# Side-chain swaps in a nanobody against glycine cleavage system H protein

The target was the glycine cleavage system H protein of *Legionella pneumophila*.

Target sequence: MNDLKFTTTHEWLREDEEEVTVGITDHAQELLGDMVFVELPEIGDEVSAGQELGVVESVKAASDFYAPISGVVTAVNEAVGKNPALVNHDPYHEGWLVKLKPSHPDEIKSLLSDEQYQNEIAEEN

Starting nanobody, numbered sequentially along the chain: QVQLVESGGGLVQAGGSLRLSCAASGFFIRHRAMGWYRQAPGKQRELVAAILSDGSTAYGDSVKGRFTISRGNAKNTVYLQMNSLSVEDTAVYYCARRHERLELEEVVLNAAYWGQGTQVTVSS

Co-folded model of the target and the binder:
């Protein structure tokens, strides 16, 4: 179940056959606080690794979130658009944000493992 | 990498018009709250116009009815059409990314992005 990959900018990525699912980590939602708005891309948008996919905004803070890999947007989570609190309450499941079809699947190999990500955020403390 | 580049400034006579452009790269403007700001010598930077993710717009009181903000999604560019210009409109004009619910000066994990500015000079 924890086959997630991570970025240093607090995105997670889950592989699922021909596409990947992207969201923000539990650590990121704790830093931001209660979500009130999410800005999501459009289906069909082409993105490069590191390009902005959208914005999450809480009552006190905001953050861009970025594409972990290059690809084309195949889905956006409309439920989070209507209920941003899903990002707080269930960041790894119902709180997903975007699905991509990878343009360069090998980019996934460069992402952080769960252990590497946990080490990364522990050093930021 | 996110960049904003303004253009279209220059010298214009009072009563004239200019159209400013702000070309964006590294993100899509289509869903992004964007704004135009200006700063005259010796004054604080002030909001001129904003366009939100839903396309709604807001204007500073001194420019209402004369200026129009819009976006060109095909060119990933934000525009400011400035009509009926007066000497008081002389300033450096800046394009910026905005947050939907927060002001630019709120807490941001990633920095707000400004362009370099373009000079508008209105002669009498």
């Amino acid at each position: 179940m924890n086959d997630l990959k991570f970025t240093t900018t607090h995105e997670w990525l889950r592989e699922d056959e021909e596409e990947v699912t992207v969201g923000i980590t539990d650590h990121a939602q704790e830093l931001l606080g209660d979500m009130v708005f999410v800005e999501l891309p459009e289906i069909g948008d082409e993105v490069s690794a590191g390009q902005e996919l959208g914005v999450v905004e809480s009552v006190k803070a905001a953050s861009d979130f970025y594409a972990p890999i290059s690809g084309v947007v195949t889905a956006v989570n409309e439920a989070v658009g209507k209920n941003p609190a899903l990002v707080n309450h269930d960041p790894y499941h119902e709180g997903w944000l975007v699905k991509l079809k990878p343009s360069h699947p090998d980019e996934i190999k460069s992402l952080l493992s769960d252990e590497q990500y946990q080490n990364e955020i522990a050093e930021e403390n | 990498q996110v960049q904003l580049v303004e253009s279209g400034g220059g010298l214009v006579q009072a009563g004239g018009s200019l159209r400013l452009s702000c070309a964006a790269s590294g993100f899509f403007i289509r869903h992004r709250a964007m704004g135009w700001y200006r700063q005259a010598p010796g004054k604080q930077r002030e909001l001129v116009a904003a366009i939100l993710s839903d396309g709604s717009t807001a204007y500073g009181d001194s420019v209402k009815g004369r200026f129009t903000i819009s976006r060109g999604n095909a060119k990933n560019t934000v525009y400011l059409q400035m009509n009926s210009l007066s000497v008081e409109d002389t300033a450096v004009y800046y394009c910026a990314r905005r947050h939907e619910r927060l002001e630019l000066e709120e807490v941001v994990l990633n920095a707000a992005y400004w362009g370099q500015g373009t000079q508008v000079t209105v002669s009498s």

All complexes were computed models, and the binding outcomes drawn from them were predictions, not measurements.

## Trial 1: H31→L and R32→Y

Swapping H31→L and R32→Y in the binder's CDR1 loop was predicted to be neutral. The loop became more hydrophobic and lost a positive charge, but neither the variant nor the starting design could be placed reliably on the target. The starting design remained the parent sequence.

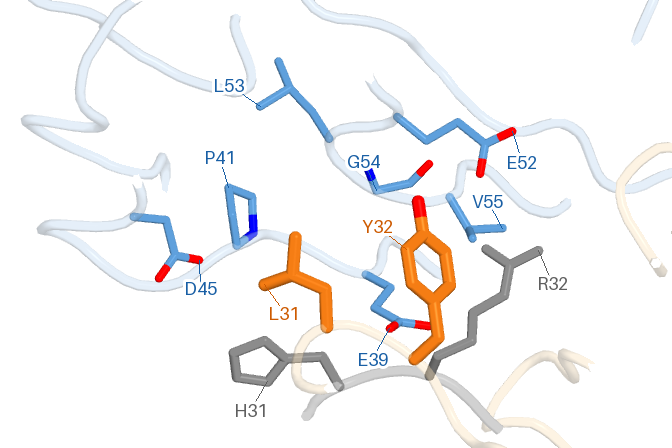
H31→L and R32→Y are shown with target E39, P41 and E52, with old side chains gray, new ones orange and target residues blue. The close-ups each come from a single predicted structure, whose polar contacts are dashed; some don't hold up in repeat predictions, and the text doesn't count them.

## Trial 2: H31→M

On its own, H31→M in CDR1 was predicted to be harmless but brought no gain. A flexible, nonpolar side chain replaced a polar ring, yet the binder's position stayed uncertain and the swap was dropped.

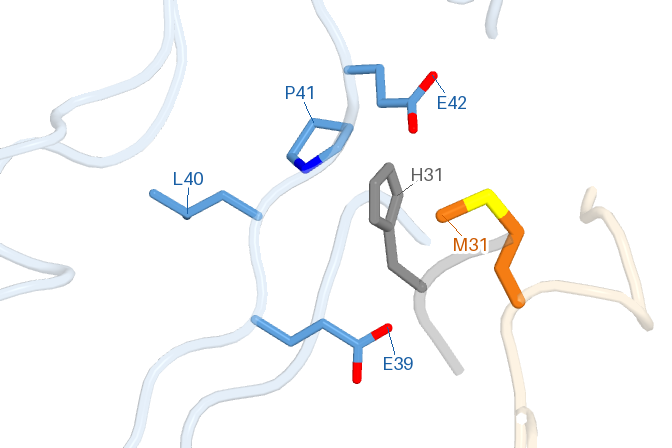
H31→M is shown with target E39, L40, P41 and E42.

## Trial 3: V108→P

The prediction for V108→P, in the binder's CDR3 loop, was neutral. Proline restricts the backbone, but any stiffening here produced no credible interface, and the parent sequence stood.

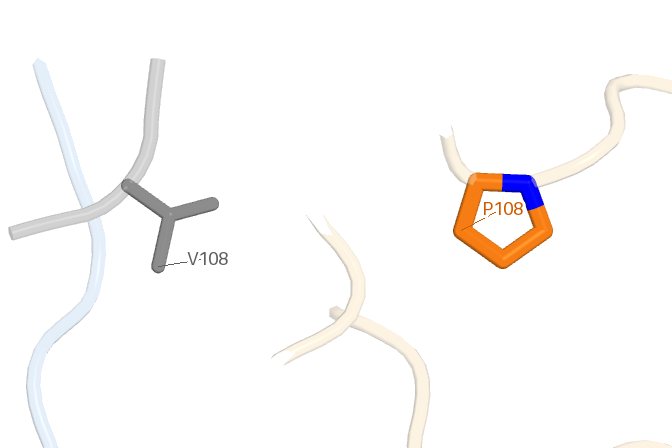
V108→P is shown with the old binder laid onto the new pose and no target residue nearby.

## Trial 4: L109→E

L109→E in CDR3 made no predicted difference. Trading a hydrophobic side chain for a carboxylate left the binding mode unresolved, so leucine stayed.

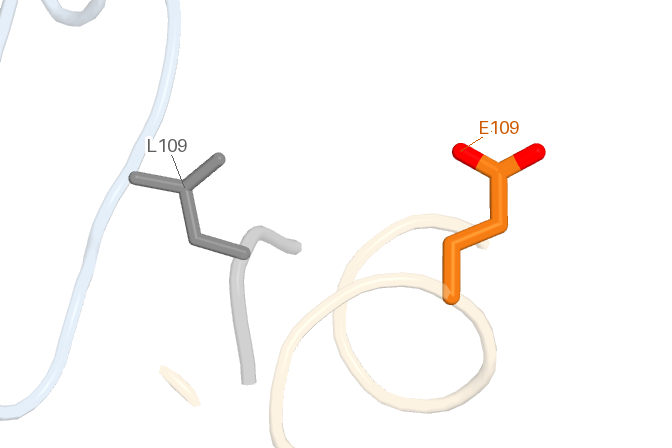
L109→E appears with the old binder overlaid on the new pose, without nearby target residues.

## Trial 5: H31→M and H99→R

Pairing H31→M in CDR1 with H99→R in CDR3 was predicted to be neutral. Even with an added positive charge, the methionine variant found no dependable site, and neither swap was kept.

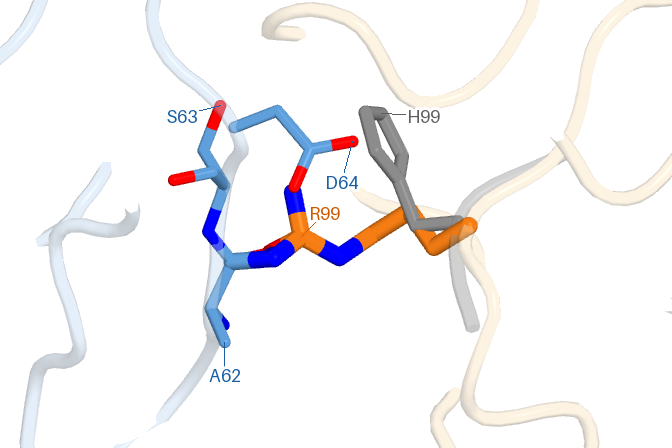
H99→R is shown with target A62, S63 and D64, the old binder overlaid on the new pose.

## Trial 6: R30→K, E100→V and N110→K

R30→K in CDR1, with E100→V and N110→K in CDR3, was predicted to be neither helpful nor harmful. The binder became more positive, which might seem to suit an acidic target, but that shift did not define an interface. The parent sequence was unchanged.

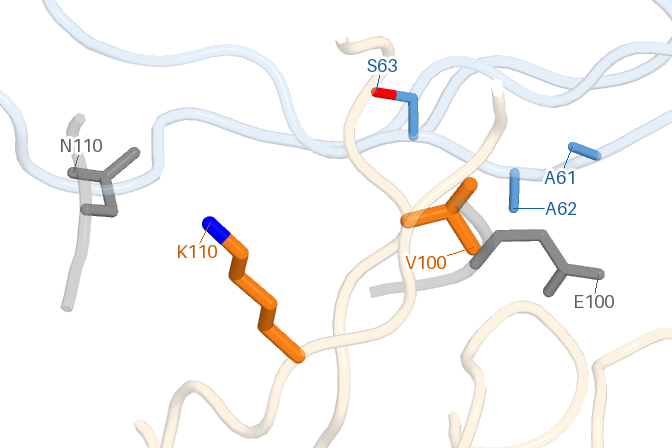
E100→V and N110→K appear with target A61, A62 and S63, the old binder laid onto the new pose.

## Trial 7: H31→Y and R97→H

Together, H31→Y in CDR1 and R97→H at the start of CDR3 left the prediction as poor as before. A larger aromatic ring and the loss of a long cation yielded no trustworthy contacts, and both swaps were discarded.

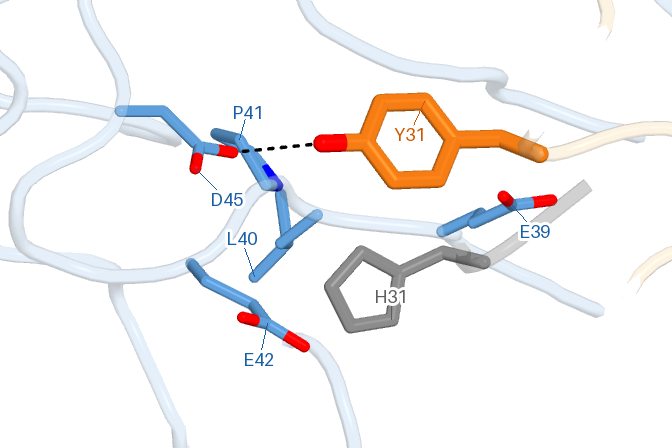
H31→Y is shown with target E39, P41, E42 and D45.

## Trial 8: H31→N and L102→G

H31→N in CDR1 and L102→G in CDR3 were predicted to be neutral. Asparagine preserved hydrogen-bonding capacity and glycine allowed more backbone freedom, but the complex remained ill defined. Neither was carried forward.

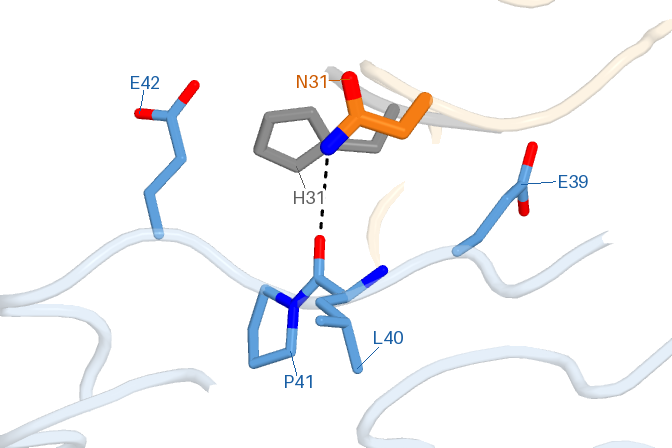
H31→N appears with target E39, L40, P41 and E42.

## Trial 9: R30→S

The CDR1 swap R30→S was predicted to be harmless, though of no benefit, and arginine stayed. With no settled interface to lose, this said little about the value of the charge that serine removed.

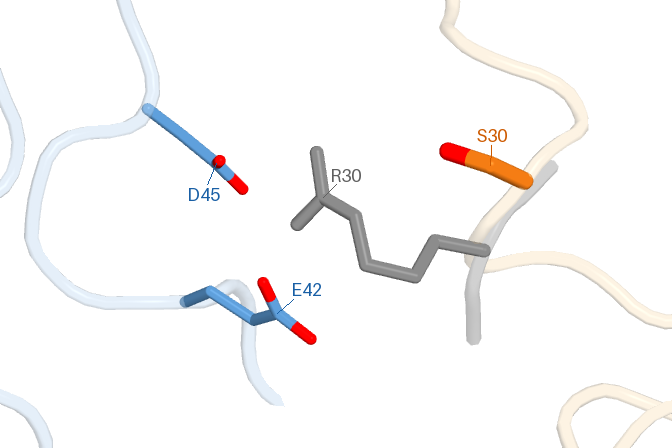
R30→S is shown with target E42 and D45.

## Trial 10: E100→Y and Y113→H

No predicted change followed E100→Y and Y113→H in CDR3. An acid gave way to a bulky aromatic group and the ring at the loop's end shrank, without fixing the binder's orientation. The parent sequence stood.

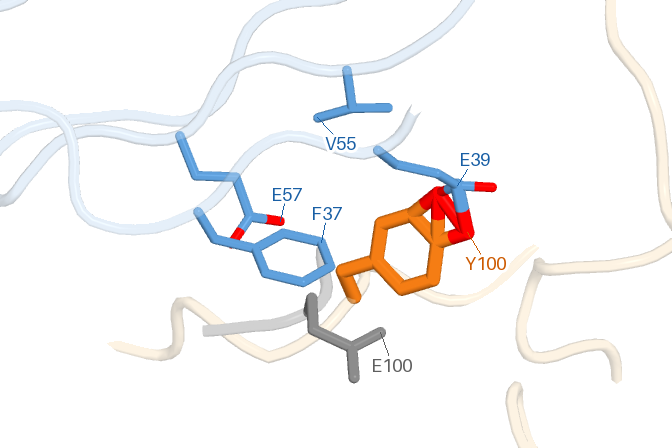
E100→Y is shown with target F37, E39, V55 and E57.

## Trial 11: V107→Q and L109→I

The CDR3 swaps V107→Q and L109→I were predicted to be neutral. One added a polar amide and the other moved a hydrophobic branch closer to the backbone. No convincing complex emerged, and both were dropped.

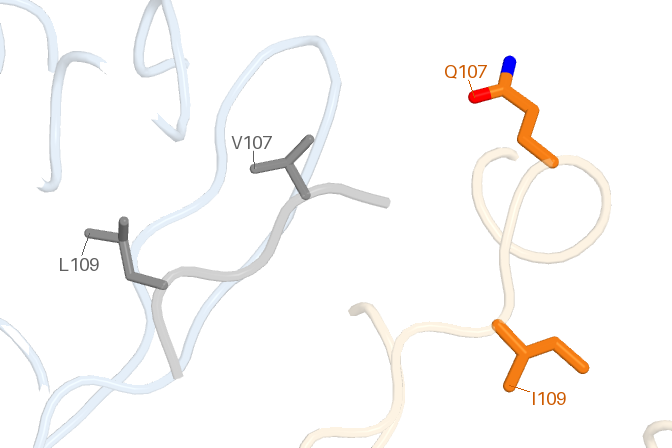
V107→Q and L109→I appear with the old binder laid onto the new pose and no target residue in range.

## Trial 12: H31→M, R32→K and N110→E

Combining H31→M and R32→K in CDR1 with N110→E in CDR3 was predicted to be neither helpful nor harmful. Lysine conserved the charge at position 32 while CDR3 grew more acidic. Placement remained doubtful, and the parent sequence was retained.

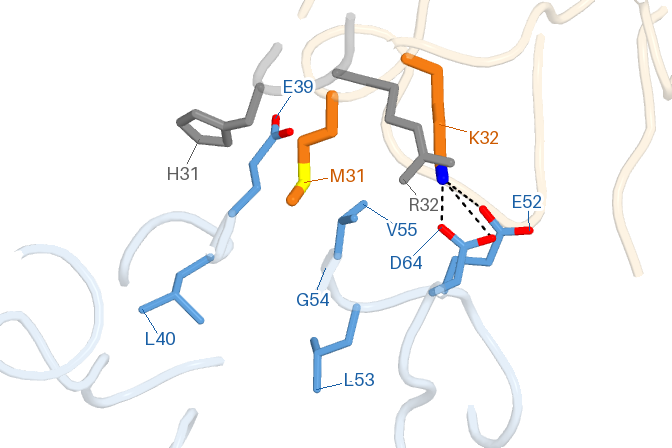
H31→M and R32→K are shown with target E39, E52, G54 and D64.

## Trial 13: R30→Y and L109→I

For R30→Y in CDR1 with L109→I in CDR3, the prediction was neutral. Exchanging a cation for an aromatic ring, alongside a conservative hydrophobic swap, gave no interpretable contacts. Neither was kept.

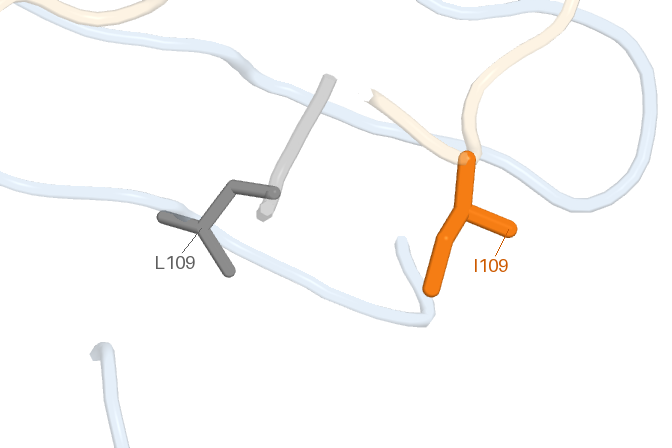
L109→I is shown with the old binder overlaid on the new pose and no target residue close by.

## Trial 14: R30→N, R32→Y and R97→H

R30→N and R32→Y in CDR1, with R97→H in CDR3, made no predicted difference. Replacing these arginines stripped much of the loops' positive charge, and the binder still lacked a clear site. The starting design remained the parent sequence.

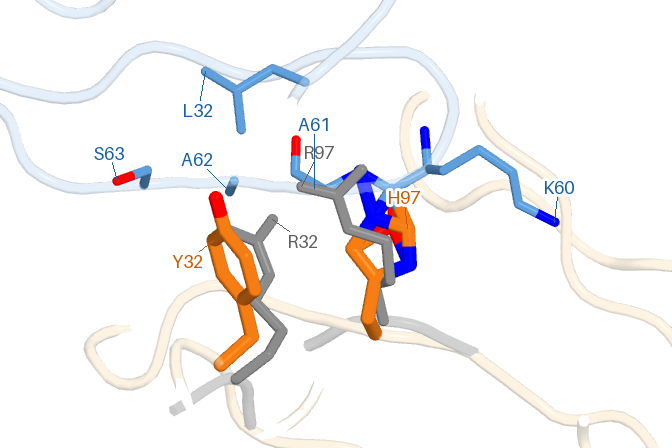
R32→Y and R97→H appear with target L32, K60, A61, A62 and S63, the old binder laid onto the new pose.

## Trial 15: H31→M, R98→G and E100→T

H31→M in CDR1, with R98→G and E100→T in CDR3, was predicted to be helpful. Unlike the parent sequence, this variant took up a defined position. Binder M31 lay against target E39 and P41, where its flexible side chain could fit the proline ring and the glutamate's aliphatic stem. Binder T100 rested on target V55 and D64 and hydrogen-bonded to D64, a mixed surface suited to threonine's methyl and hydroxyl groups. G98 made no lasting target contact, so any contribution probably came through loop shape or the removal of bulk.

No single swap could take the credit. M31 had not been enough alone, and valine and tyrosine at position 100 had brought no gain in other combinations. All three swaps entered the parent sequence.

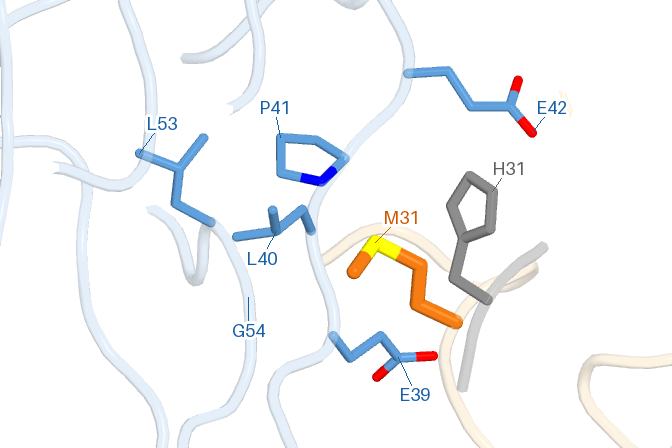
H31→M is shown with target E39, L40, P41 and G54.

## Trial 16: R32→K

The conservative CDR1 swap R32→K was predicted to be helpful. Binder R32 had formed salt bridges with target E39, E52 and D64, whereas K32 kept those with E52 and D64.

Losing a partner did not itself explain the gain, but lysine's compact charged tip may have fitted better between the remaining carboxylates. The same swap had brought nothing as part of trial 12, which suggested that its value depended on the surrounding sequence. K32 joined the parent sequence.

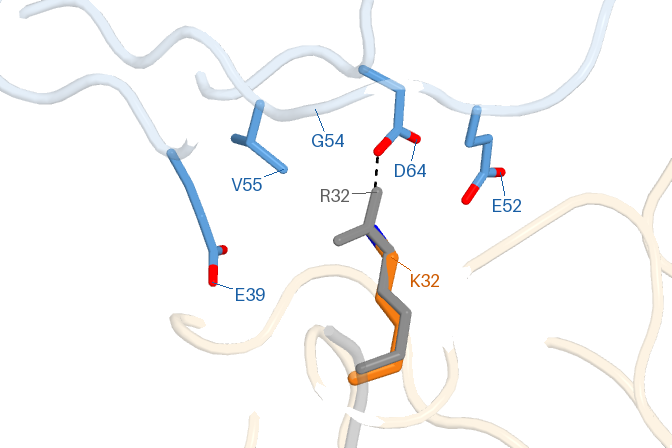
R32→K is shown with target E39, E52 and D64.

## Trial 17: F27→R, R30→H and M31→V

Together, the CDR1 swaps F27→R, R30→H and M31→V were predicted to be severely harmful. In the parent sequence, binder F27 had leaned on target E52, and binder M31 had covered target E39, P41 and G54. Binder R30 had lain along target E42 and formed salt bridges with E42 and D45. After the swaps, the binder could no longer be placed reliably.

Histidine, shorter and mostly uncharged, probably could not sustain those bridges, while valine lacked methionine's reach and arginine replaced a nonpolar ring with a charge. Their separate effects were unknown, and all were rejected.

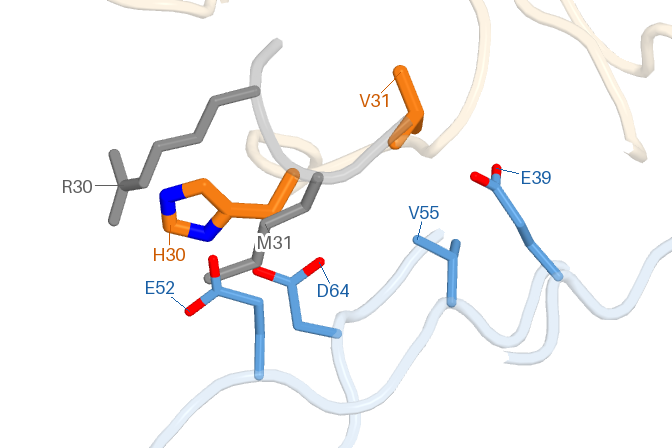
R30→H and M31→V appear with target E39, E52, V55 and D64, the old binder overlaid on the new pose.

## Trial 18: A112→D

A112→D, near the end of CDR3, was predicted to be very harmful. Alanine had made no persistent target contact, yet the defined binding mode vanished with aspartate, so direct contacts did not explain the result. The carboxylate may have disturbed the loop's conformation or been unfavorable toward an acidic target. The parent sequence kept A112.

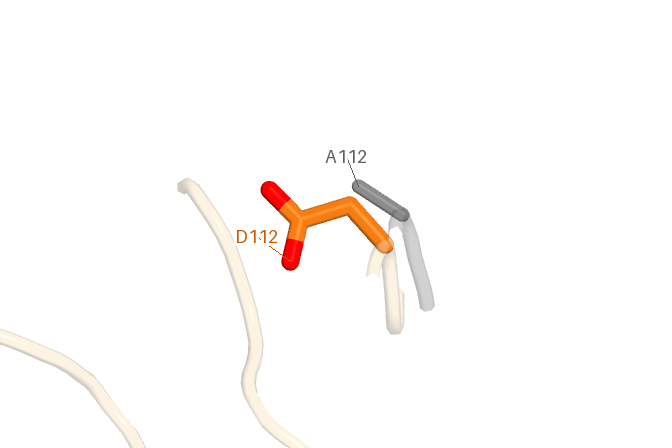
A112→D is shown with no target residue close enough to draw.

## Trial 19: H99→P and A111→V

In CDR3, H99→P with A111→V was predicted to be helpful. Neither position engaged the target steadily before or after, leaving the gain unexplained by contacts. Proline may have restrained the backbone beside binder T100, or valine may have improved packing within the binder, but neither was tested alone. Both were carried forward.

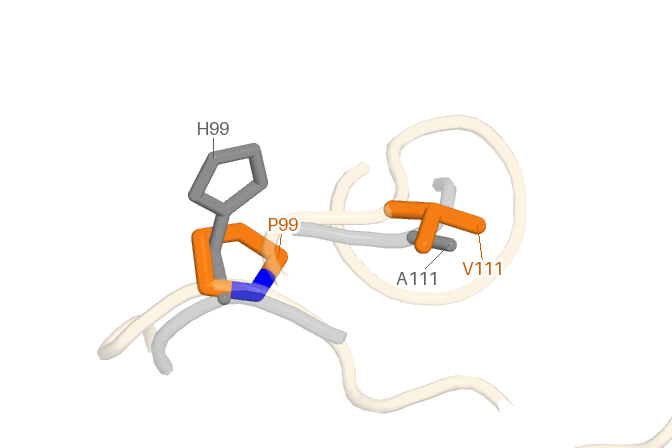
H99→P and A111→V are shown without any nearby target residue.

## The resulting design

The best design combined H31→M, R32→K, R98→G, H99→P, E100→T and A111→V. It was predicted to be far better than the starting design, although confidence in its modeled interface was only moderate.

Final sequence: QVQLVESGGGLVQAGGSLRLSCAASGFFIRMKAMGWYRQAPGKQRELVAAILSDGSTAYGDSVKGRFTISRGNAKNTVYLQMNSLSVEDTAVYYCARGPTRLELEEVVLNVAYWGQGTQVTVSS

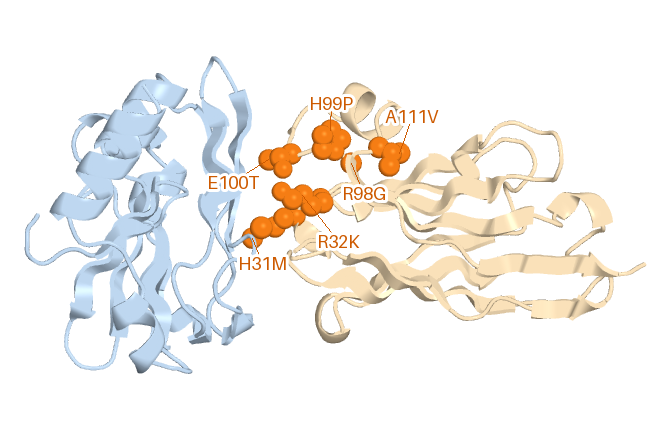
The whole final complex is shown with the target pale blue, the binder pale orange and side chains that differ from the start as orange spheres.

## What the predictions favored

The predictions favored a binder that met the target's acidic strands and loops with well-placed cations and covered the neighboring nonpolar patches. CDR1 carried most of the interface. It supplied arginine at 30 for target E42 and D45, and lysine in preference to arginine at 32 for target E52 and D64. A long, flexible, nonpolar side chain at 31 spanned target E39, L40, P41 and G54. Aromatic rings added packing, binder F27 against target E52 and binder F28 against target D45 and V47, while the backbone of binder G26 hydrogen-bonded to that of target E52.

In CDR3, the favored design kept R97 for a salt bridge to target E52. A small hydroxyl-bearing residue, T100, fitted against target V55, A62, S63 and D64 and hydrogen-bonded to D64. Binder G98, P99 and V111 belonged to helpful combinations, perhaps by shaping the loop.

The predictions argued against giving up binder F27, R30 and M31 together, against aspartate at 112 even though that position lay outside the interface, and against relying on added positive charge alone.